Biochemist: The binder covers a patch of strands and loops on a type IV secretion system protein from an unclassified Bartonella.

The target sequence is: MRNWLIGARTVYVDMRAEQDLINQTYSMTLPQSPAYRMLVEYHQQNDPYSRSANETVEVQVNAVIAISDDTWQIEWTETTRARTGAVNETKLWQATATVILATPKTEQQMMSNPIGLFVKQFAWTPRL

The starting minibinder, 74 residues long, is: SEEARSRQLRKILRKVVEEGGYSDDDVIDSLMFIADDPEILARLLRKAINDEDVEEDIRDVASKILKVLEERMQ

Here is the predicted structure of the unmutated complex.
């Protein structure tokens, strides 16, 4: 669960490193699911490659809690920095994510997630 | 809860037993998705191995995976 979240929310200056994180998260996200659709829409509206021109985001995972047979709670801190290195914002976040075991459909998924453990649904929100 | 995490781990092990053909390293990498930490994974595997309510073929795979995991940790 940790690495799925880190790949989804991290913004690096190094585009190859950023692409590797994004690819890792998508390989753990169920195709044609609510989670996959939401993640695509999030990254279309918050394109990490465009954001990296102005900022970086570091993710520190604070807790990963299994709350049921298929559901996880994740808590993390995001530190947003300007390209100068100055901290612009530190923000606490939480998510709930539901997982499923399914057959991998793509070659990349077979290589990186052969058992087929996927996120099928999630919601995240900033904490007050 | 640790019980919820143990149940999720057993679902993965059941798939490994039923389908076969997974390398031990691929199984460990998927179980790390559940455990996040090799020491937590080792504890969850030992719990499954010692649970008489867990099916023997699942306990056998858990024992094999624990052995490989412990070798990595050394």
């Amino acid at each position: 669960m940790r690495n799925w979240l880190i790949g989804a929310r991290t913004v690096y200056v190094d585009m190859r490193a950023e692409q590797d994180l994004i690819n890792q998260t998508y390989s753990m996200t169920l195709p044609q699911s609510p989670a996959y659709r939401m993640l695509v829409e999030y990254h279309q509206q918050n394109d990490p490659y465009s954001r990296s021109a102005n900022e970086t985001v570091e993710v520190q995972v604070n807790a990963v809690i299994a709350i049921s047979d298929d559901t996880w709670q994740i808590e993390w801190t995001e530190t947003t920095r300007a390209r100068t290195g100055a901290v612009n914002e530190t923000k606490l976040w939480q998510a709930t994510a539901t997982v499923i075991l399914a057959t991998p459909k793509t070659e990349q998924q077979m290589m990186s997630n052969p058992i087929g453990l996927f996120v099928k649904q999630f919601a995240w929100t900033p904490r007050l | 809860s640790e019980e919820a995490r143990s149940r999720q781990l057993r679902k993965i092990l059941r798939k490994v037993v039923e389908e076969g053909g997974y390398s031990d390293d691929d199984v460990i990498d998927s179980l790390m998705f559940i455990a996040d930490d090799p020491e937590i994974l080792a504890r969850l595997l030992r719990k499954a191995i010692n649970d008489e309510d867990v099916e023997e073929d699942i306990r056998d795979v858990a024992s094999k995976i624990l052995k490989v995991l412990e070798e990595r940790m050394q």

What does that surface offer?

Structural biologist: The target presents nonpolar side chains, including Trp72, Leu101, Pro114 and Ile115, along with acidic Asp69 and exposed backbone groups. The binder meets them mainly with its first two helices. All the structures and changes in binding here are predictions, not measurements.

Biochemist: What does Ser1Trp + Lys11Arg + Ile12Arg + Lys15His do to the binder?

Structural biologist: It makes a much poorer predicted binder, with no reliable placement on the target. Originally, binder Ile12 and Lys15 both rest against the target's Leu101 and Ile115. Arginine at 12 would bring charge into that nonpolar patch, a plausible cost, though any of the four substitutions could contribute.

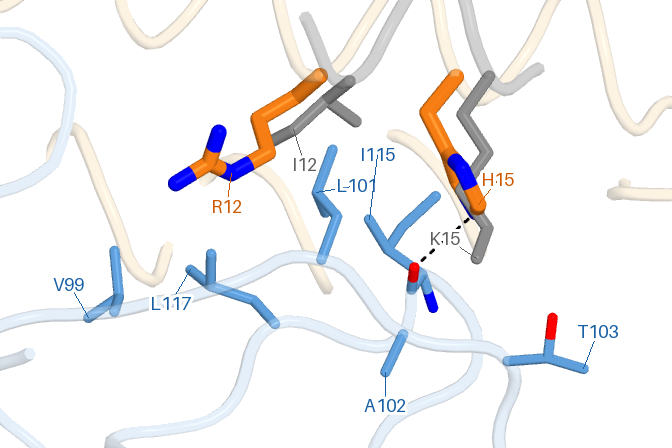
Binder substitutions Lys15His and Ile12Arg, with old side chains in gray and new ones in orange, beside target Leu101, Ala102 and Ile115 in blue. The close-ups each come from a single predicted structure, whose polar contacts are dashed; the text counts only contacts that most of the models share.

Biochemist: And Arg7Met + Lys11Val + Lys15Arg + Asp26Arg?

Structural biologist: This too is a far poorer predicted binder than the start, and its position is uncertain. Methionine cannot keep binder Arg7's salt bridge to target Asp69, and the charge at binder position 26 reverses beside target Pro114. Either might matter.

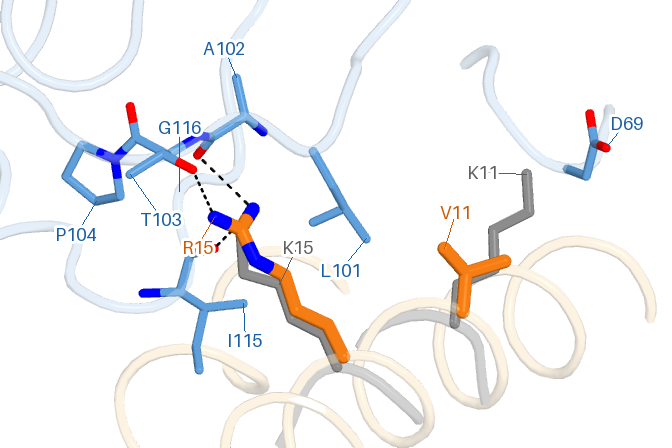
Binder Lys15Arg and Lys11Val with target Asp69, Leu101 and Ile115.

Biochemist: How about Arg5Lys + Lys11Gln + Lys15Tyr + Tyr22Thr?

Structural biologist: The variant is a much poorer predicted binder, with no dependable complex to inspect. In the start, binder Arg5 hydrogen-bonds to the backbone of target Val64, and binder Tyr22 covers target Pro114 and Ile115. The shorter replacements may fail to reach those partners.

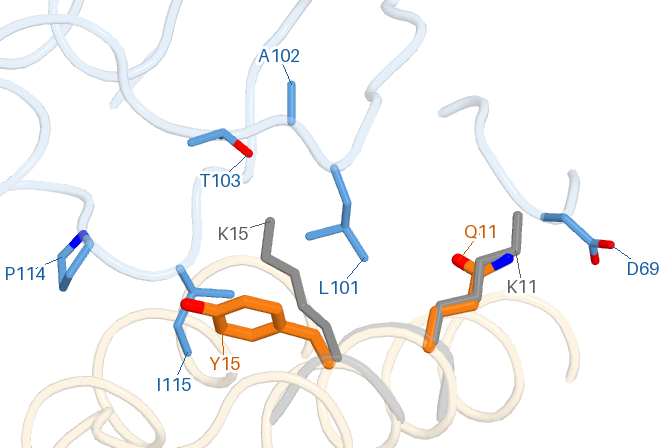
Binder Lys15Tyr and Lys11Gln, laid onto the earlier design's pose, near target Asp69, Leu101 and Ile115.

Biochemist: What happens with Lys15Ala + Asp36Ser?

Structural biologist: It gives a far poorer predicted binder that docks in no convincing way. Binder Lys15 lays its hydrocarbon stem on target Leu101 and Ile115 while hydrogen-bonding to the target backbone at Ala102 and Ile115. Alanine lacks both the reach and the amino group. That may explain the loss, although binder Asp36, against target Val64, changes too.

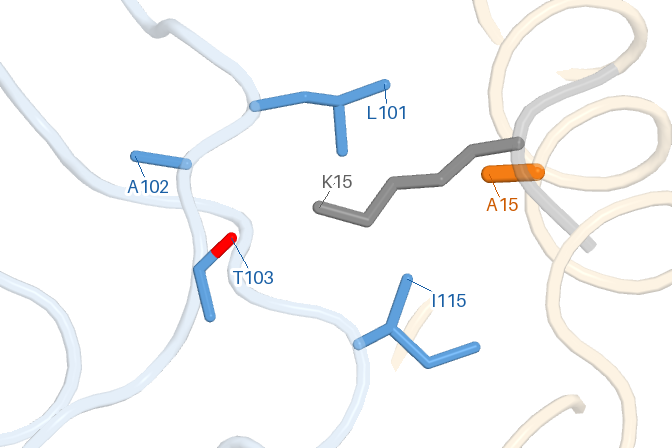
Binder Lys15Ala with target Leu101, Ala102, Thr103 and Ile115.

Biochemist: And Ala4Ile + Ile12Val + Ser30Lys + Glu52Pro?

Structural biologist: Again a much poorer predicted binder, without a trustworthy placement, so the start remains the current lead. Binder Ala4 sits against target Ala66 and Ser68, and binder Ser30 against target Ile115. Enlarging these small residues could crowd the interface.

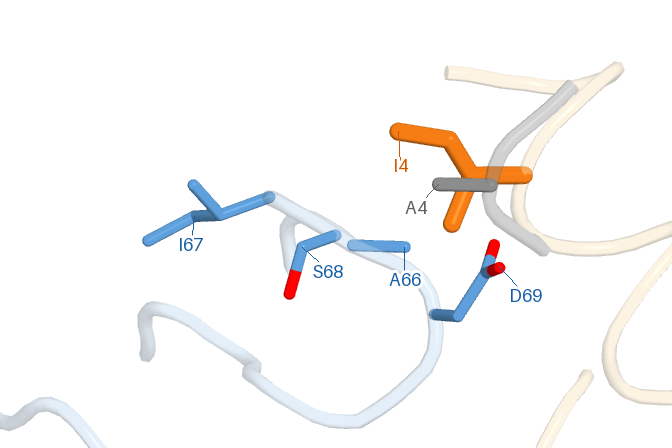
Binder Ala4Ile beside target Ala66, Ile67, Ser68 and Asp69.

Biochemist: What about Tyr22Phe alone?

Structural biologist: That is a better predicted binder, and it becomes the current lead. The binder's tyrosine touches target Pro114 and Ile115; phenylalanine keeps the Ile115 contact, and binder Gln8 gains one with target Asp70. Only a hydroxyl is removed, which suggests that this nonpolar loop prefers a purely hydrophobic ring.

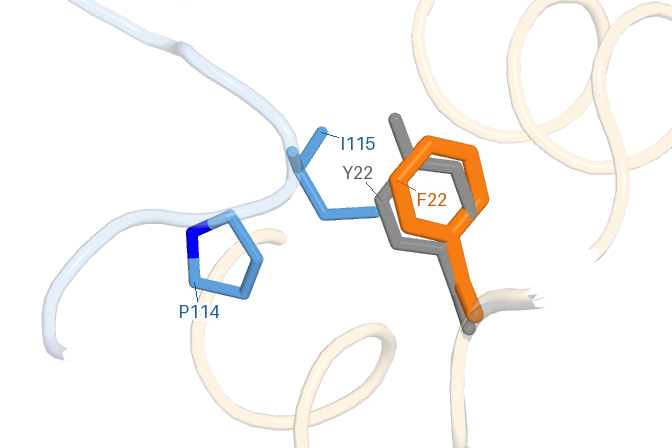
Binder Tyr22Phe with target Pro114 and Ile115.

Biochemist: How does Ile12Val + Ile40Leu fare on that background?

Structural biologist: It yields a better predicted binder, and both substitutions carry forward. Binder Val12 contacts target Leu101 as isoleucine does, while position 40 has no stable target contact either way. Binder Phe22 picks up target Pro114, and binder Gln8 loses target Asp70. The smaller valine may let the helix settle differently, but its effect cannot be separated from the leucine's.

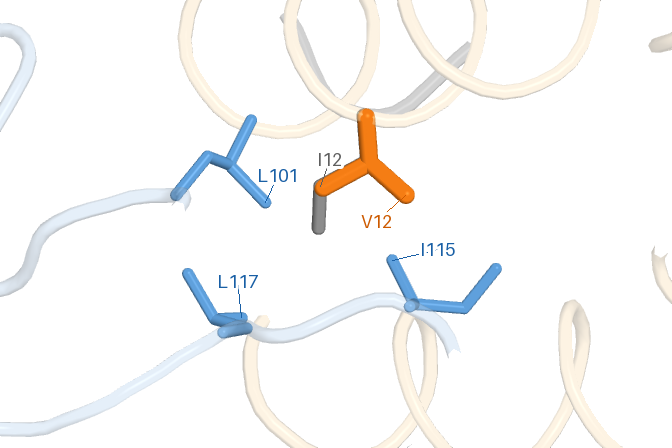
Binder Ile12Val with target Leu101, Ile115 and Leu117.

Biochemist: What comes of Asp26Tyr + Asp36Asn?

Structural biologist: A much poorer predicted binder, with no well-defined bound position. In the current lead, binder Asp36 now hydrogen-bonds to the backbone of target Met1 and Arg2, and neutral asparagine may serve less well there. Tyrosine at binder position 26 could also be too bulky beside target Pro114.

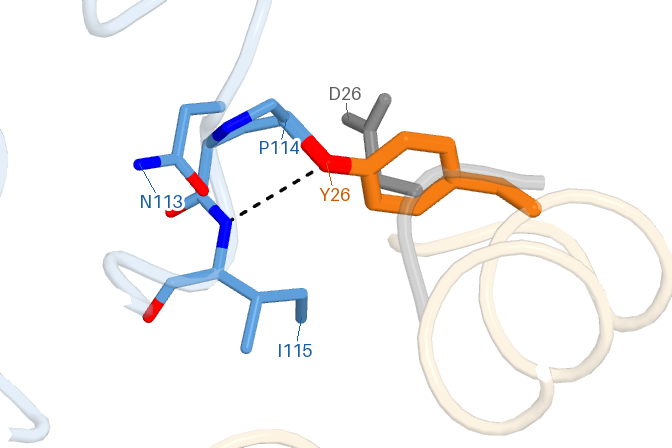
Binder Asp26Tyr beside target Asn113, Pro114 and Ile115.

Biochemist: And Gln8Tyr + Ile34Leu?

Structural biologist: The pair makes a far poorer predicted binder that cannot be placed reliably. Both original binder residues touch target Trp72, and Gln8 also hydrogen-bonds to it and to the backbone of target Ser68. Tyrosine is unlikely to reproduce those bonds, and leucine's different branching may alter the fit.

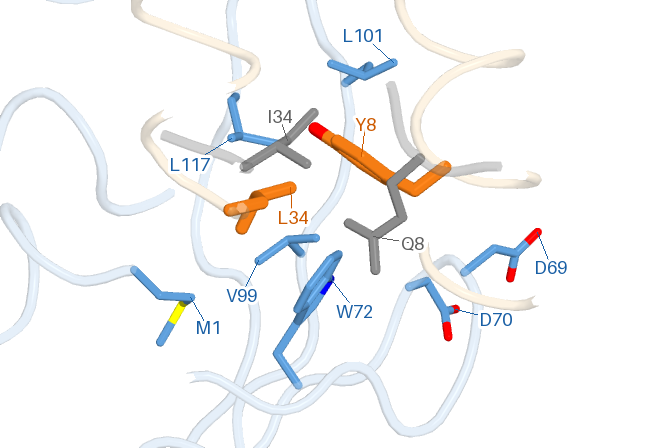
Binder Gln8Tyr and Ile34Leu with target Asp69, Trp72 and Leu117.

Biochemist: What does Val12Leu + Lys15Phe give?

Structural biologist: A much poorer predicted binder, its docking unresolved. Both binder positions adjoin target Leu101, but phenylalanine cannot supply lysine's hydrogen bonds to the target backbone at Ala102 and Ile115. Extra hydrophobic bulk may be a poor exchange for them.

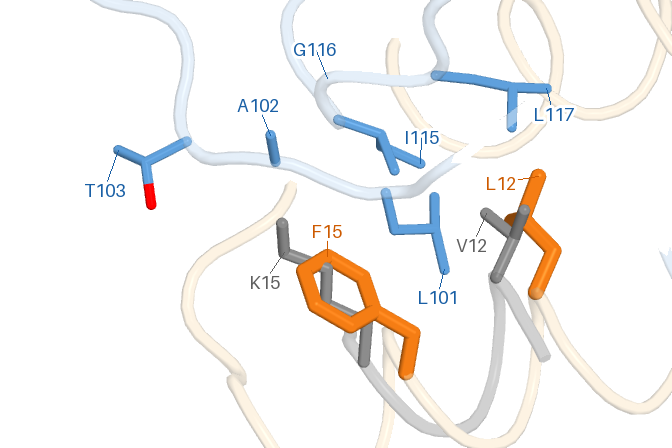
Binder Lys15Phe and Val12Leu with target Leu101, Ala102 and Ile115.

Biochemist: How about Ser1Ala + Phe22Tyr + Asp26Leu + Ile34Val?

Structural biologist: This is a far poorer predicted binder, also lacking a credible complex. It restores the hydroxyl whose removal helps at binder position 22, removes the acid beside target Pro114, and shortens the side chain meeting target Trp72 and Leu117. Several costs may add up.

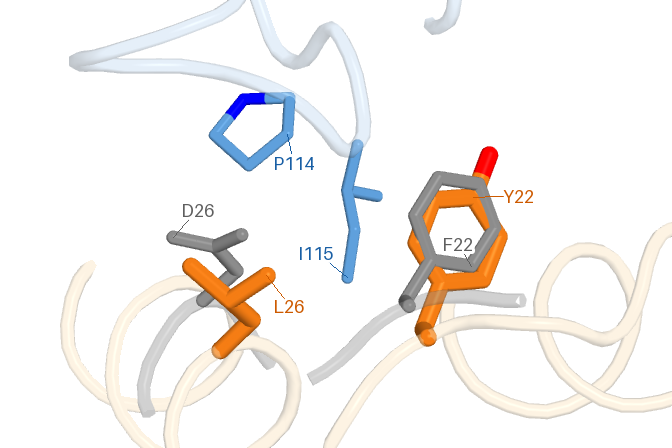
Binder Phe22Tyr and Asp26Leu with target Pro114 and Ile115.

Biochemist: And Ser23Thr + Asp26Glu + Asp29Lys + Ser30Ala?

Structural biologist: Together they make a better predicted binder, and all four enter the current lead. Binder Lys29 hydrogen-bonds to the backbone of target Ser112, whereas the aspartate has no lasting contact. Binder Glu26 and Ala30 keep their predecessors' contacts with target Pro114 and Ile115, respectively, and binder position 23 still has no regular partner. The new bond and a less polar residue against Ile115 are plausible contributors, but neither is tested alone.

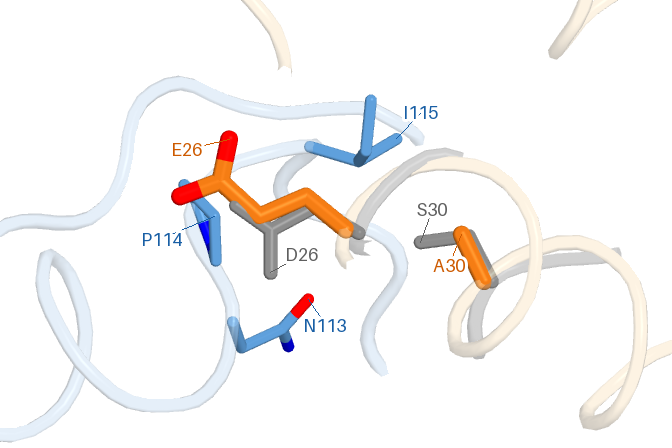
Binder Ser30Ala and Asp26Glu with target Asn113, Pro114 and Ile115.

Biochemist: What is the effect of Ile34Glu + Asp36Tyr?

Structural biologist: The result is a much poorer predicted binder. Binder Glu34 still touches target Trp72 and Leu117, but a carboxylate probably pays heavily for shedding water there. Binder Tyr36 loses the aspartate's backbone bonds to target Met1 and Arg2, and binder Gln8 loses its hydrogen bonds to target Ser68 and Trp72.

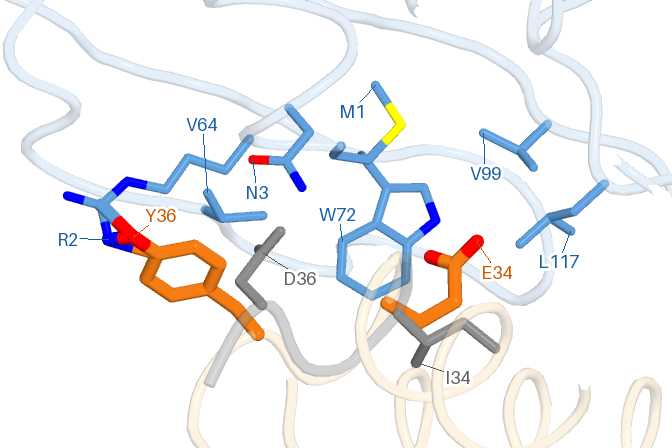
Binder Ile34Glu and Asp36Tyr with target Met1, Arg2, Trp72 and Leu117.

Biochemist: And Lys11Tyr by itself?

Structural biologist: It is a comparable predicted binder, so the current lead keeps lysine. Binder Lys11 hydrogen-bonds to the backbone of target Asp69; tyrosine instead bonds to that residue's side chain and leans against it. Binder Phe33 loses its contact with target Val99, and the gains and losses appear to balance.

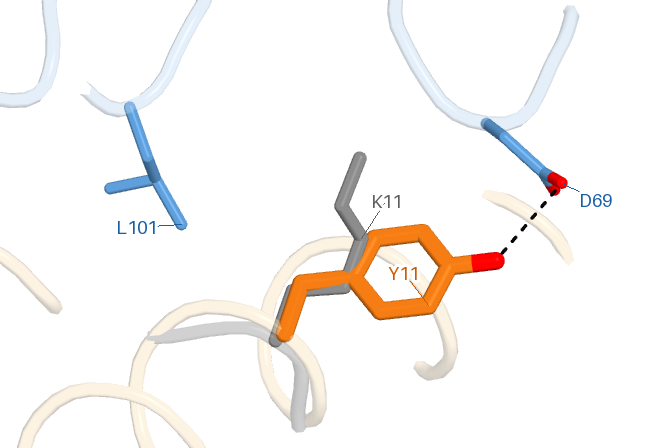
Binder Lys11Tyr with target Asp69 and Leu101.

Biochemist: How does Ala4Leu + Glu26Tyr compare?

Structural biologist: It is a far poorer predicted binder with no clear placement. Leucine may not fit where binder Ala4 meets target Ala66 and Ser68, and tyrosine again displaces an acid beside target Pro114. Either or both could be responsible.

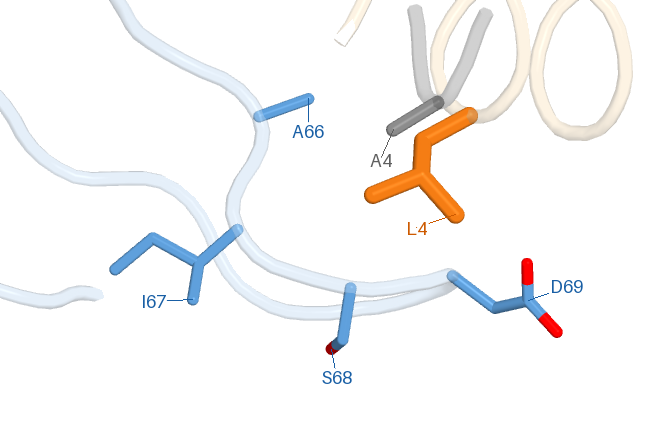
Binder Ala4Leu beside target Ala66, Ile67, Ser68 and Asp69.

Biochemist: What about Ala4Val + Arg7His + Val16Ile + Lys29Arg?

Structural biologist: That variant is a much poorer predicted binder. Binder Val4 adds a contact with target Ile67, and binder Ile16 meets target Ile115, which valine only grazes. However, binder His7 trades the salt bridge to target Asp69 for a hydrogen bond, and binder Arg29 loses the bond to target Ser112. Binder Gln8 gains a bond to the backbone of target Asp69 as binder Lys11 loses one, and Gln8 also gives up its bond to target Trp72. The extra packing apparently cannot offset the disturbed polar contacts.

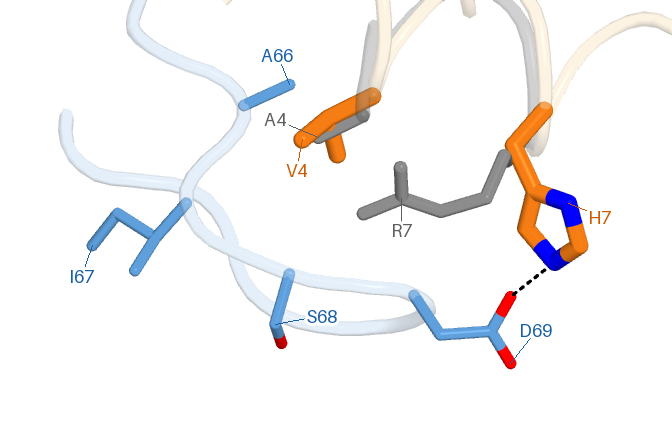
Binder Ala4Val and Arg7His with target Ala66, Ile67, Ser68 and Asp69.

Biochemist: And Asp57Glu + Val61Leu?

Structural biologist: As a predicted binder it is about the same, and neither substitution is kept. Both lie in the binder's fourth helix without persistent target contacts before or after, which fits the unchanged outcome.

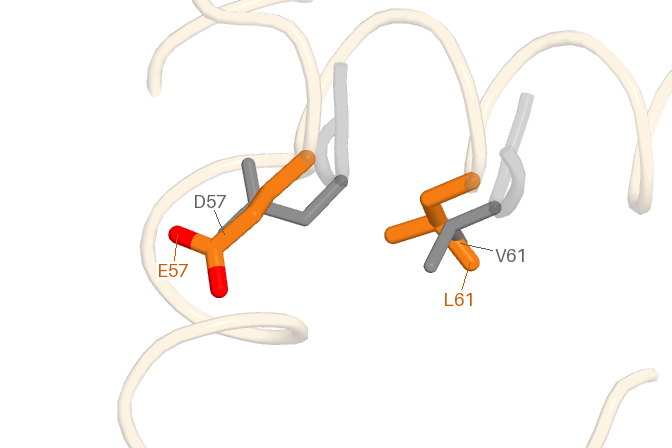
Binder Asp57Glu and Val61Leu, with no target residue close enough to be drawn.

Biochemist: Which design comes out best overall?

Structural biologist: The one carrying Ile12Val + Tyr22Phe + Ser23Thr + Asp26Glu + Asp29Lys + Ser30Ala + Ile40Leu. It is a far better predicted binder than the start, with a confidently modelled interface.

Its sequence is: SEEARSRQLRKVLRKVVEEGGFTDDEVIKALMFIADDPELLARLLRKAINDEDVEEDIRDVASKILKVLEERMQ

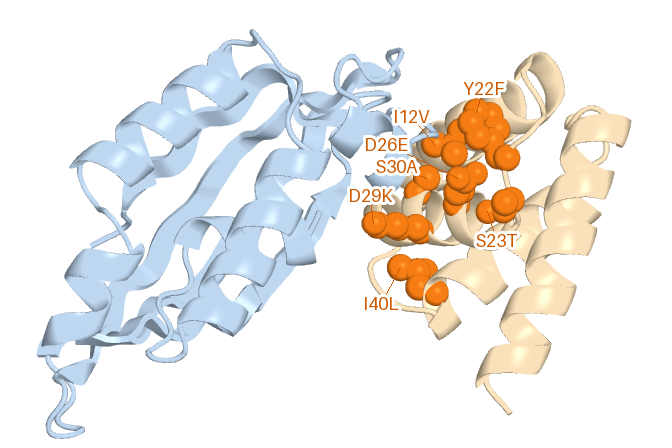
The whole final complex, with the target in pale blue, the binder in pale orange and side chains that differ from the start as orange spheres.

Biochemist: So what does this target want from a binder?

Structural biologist: The predictions favor closely fitted nonpolar side chains: binder Val12 on target Leu101, Phe22 on target Pro114 and Ile115, Ala30 on target Ile115, and Ile34 on target Trp72 and Leu117. Binder Phe33, never varied, contacts target Met1, Met28, Val99 and Leu117.

They also favor polar side chains that reach the target's backbone, namely the binder's Arg5, Gln8, Lys15, Lys29 and Asp36, along with binder Arg7 paired with target Asp69. Binder position 4 appears to suit alanine and position 26 an acid, while position 11 accepts lysine or tyrosine.

They argue against charge at binder positions 12 and 34, extra bulk at 4, and giving up the hydrogen bonds at 8, 15 or 36. Most of these preferences are inferred from combined substitutions; only the gain from phenylalanine over tyrosine at 22 is isolated.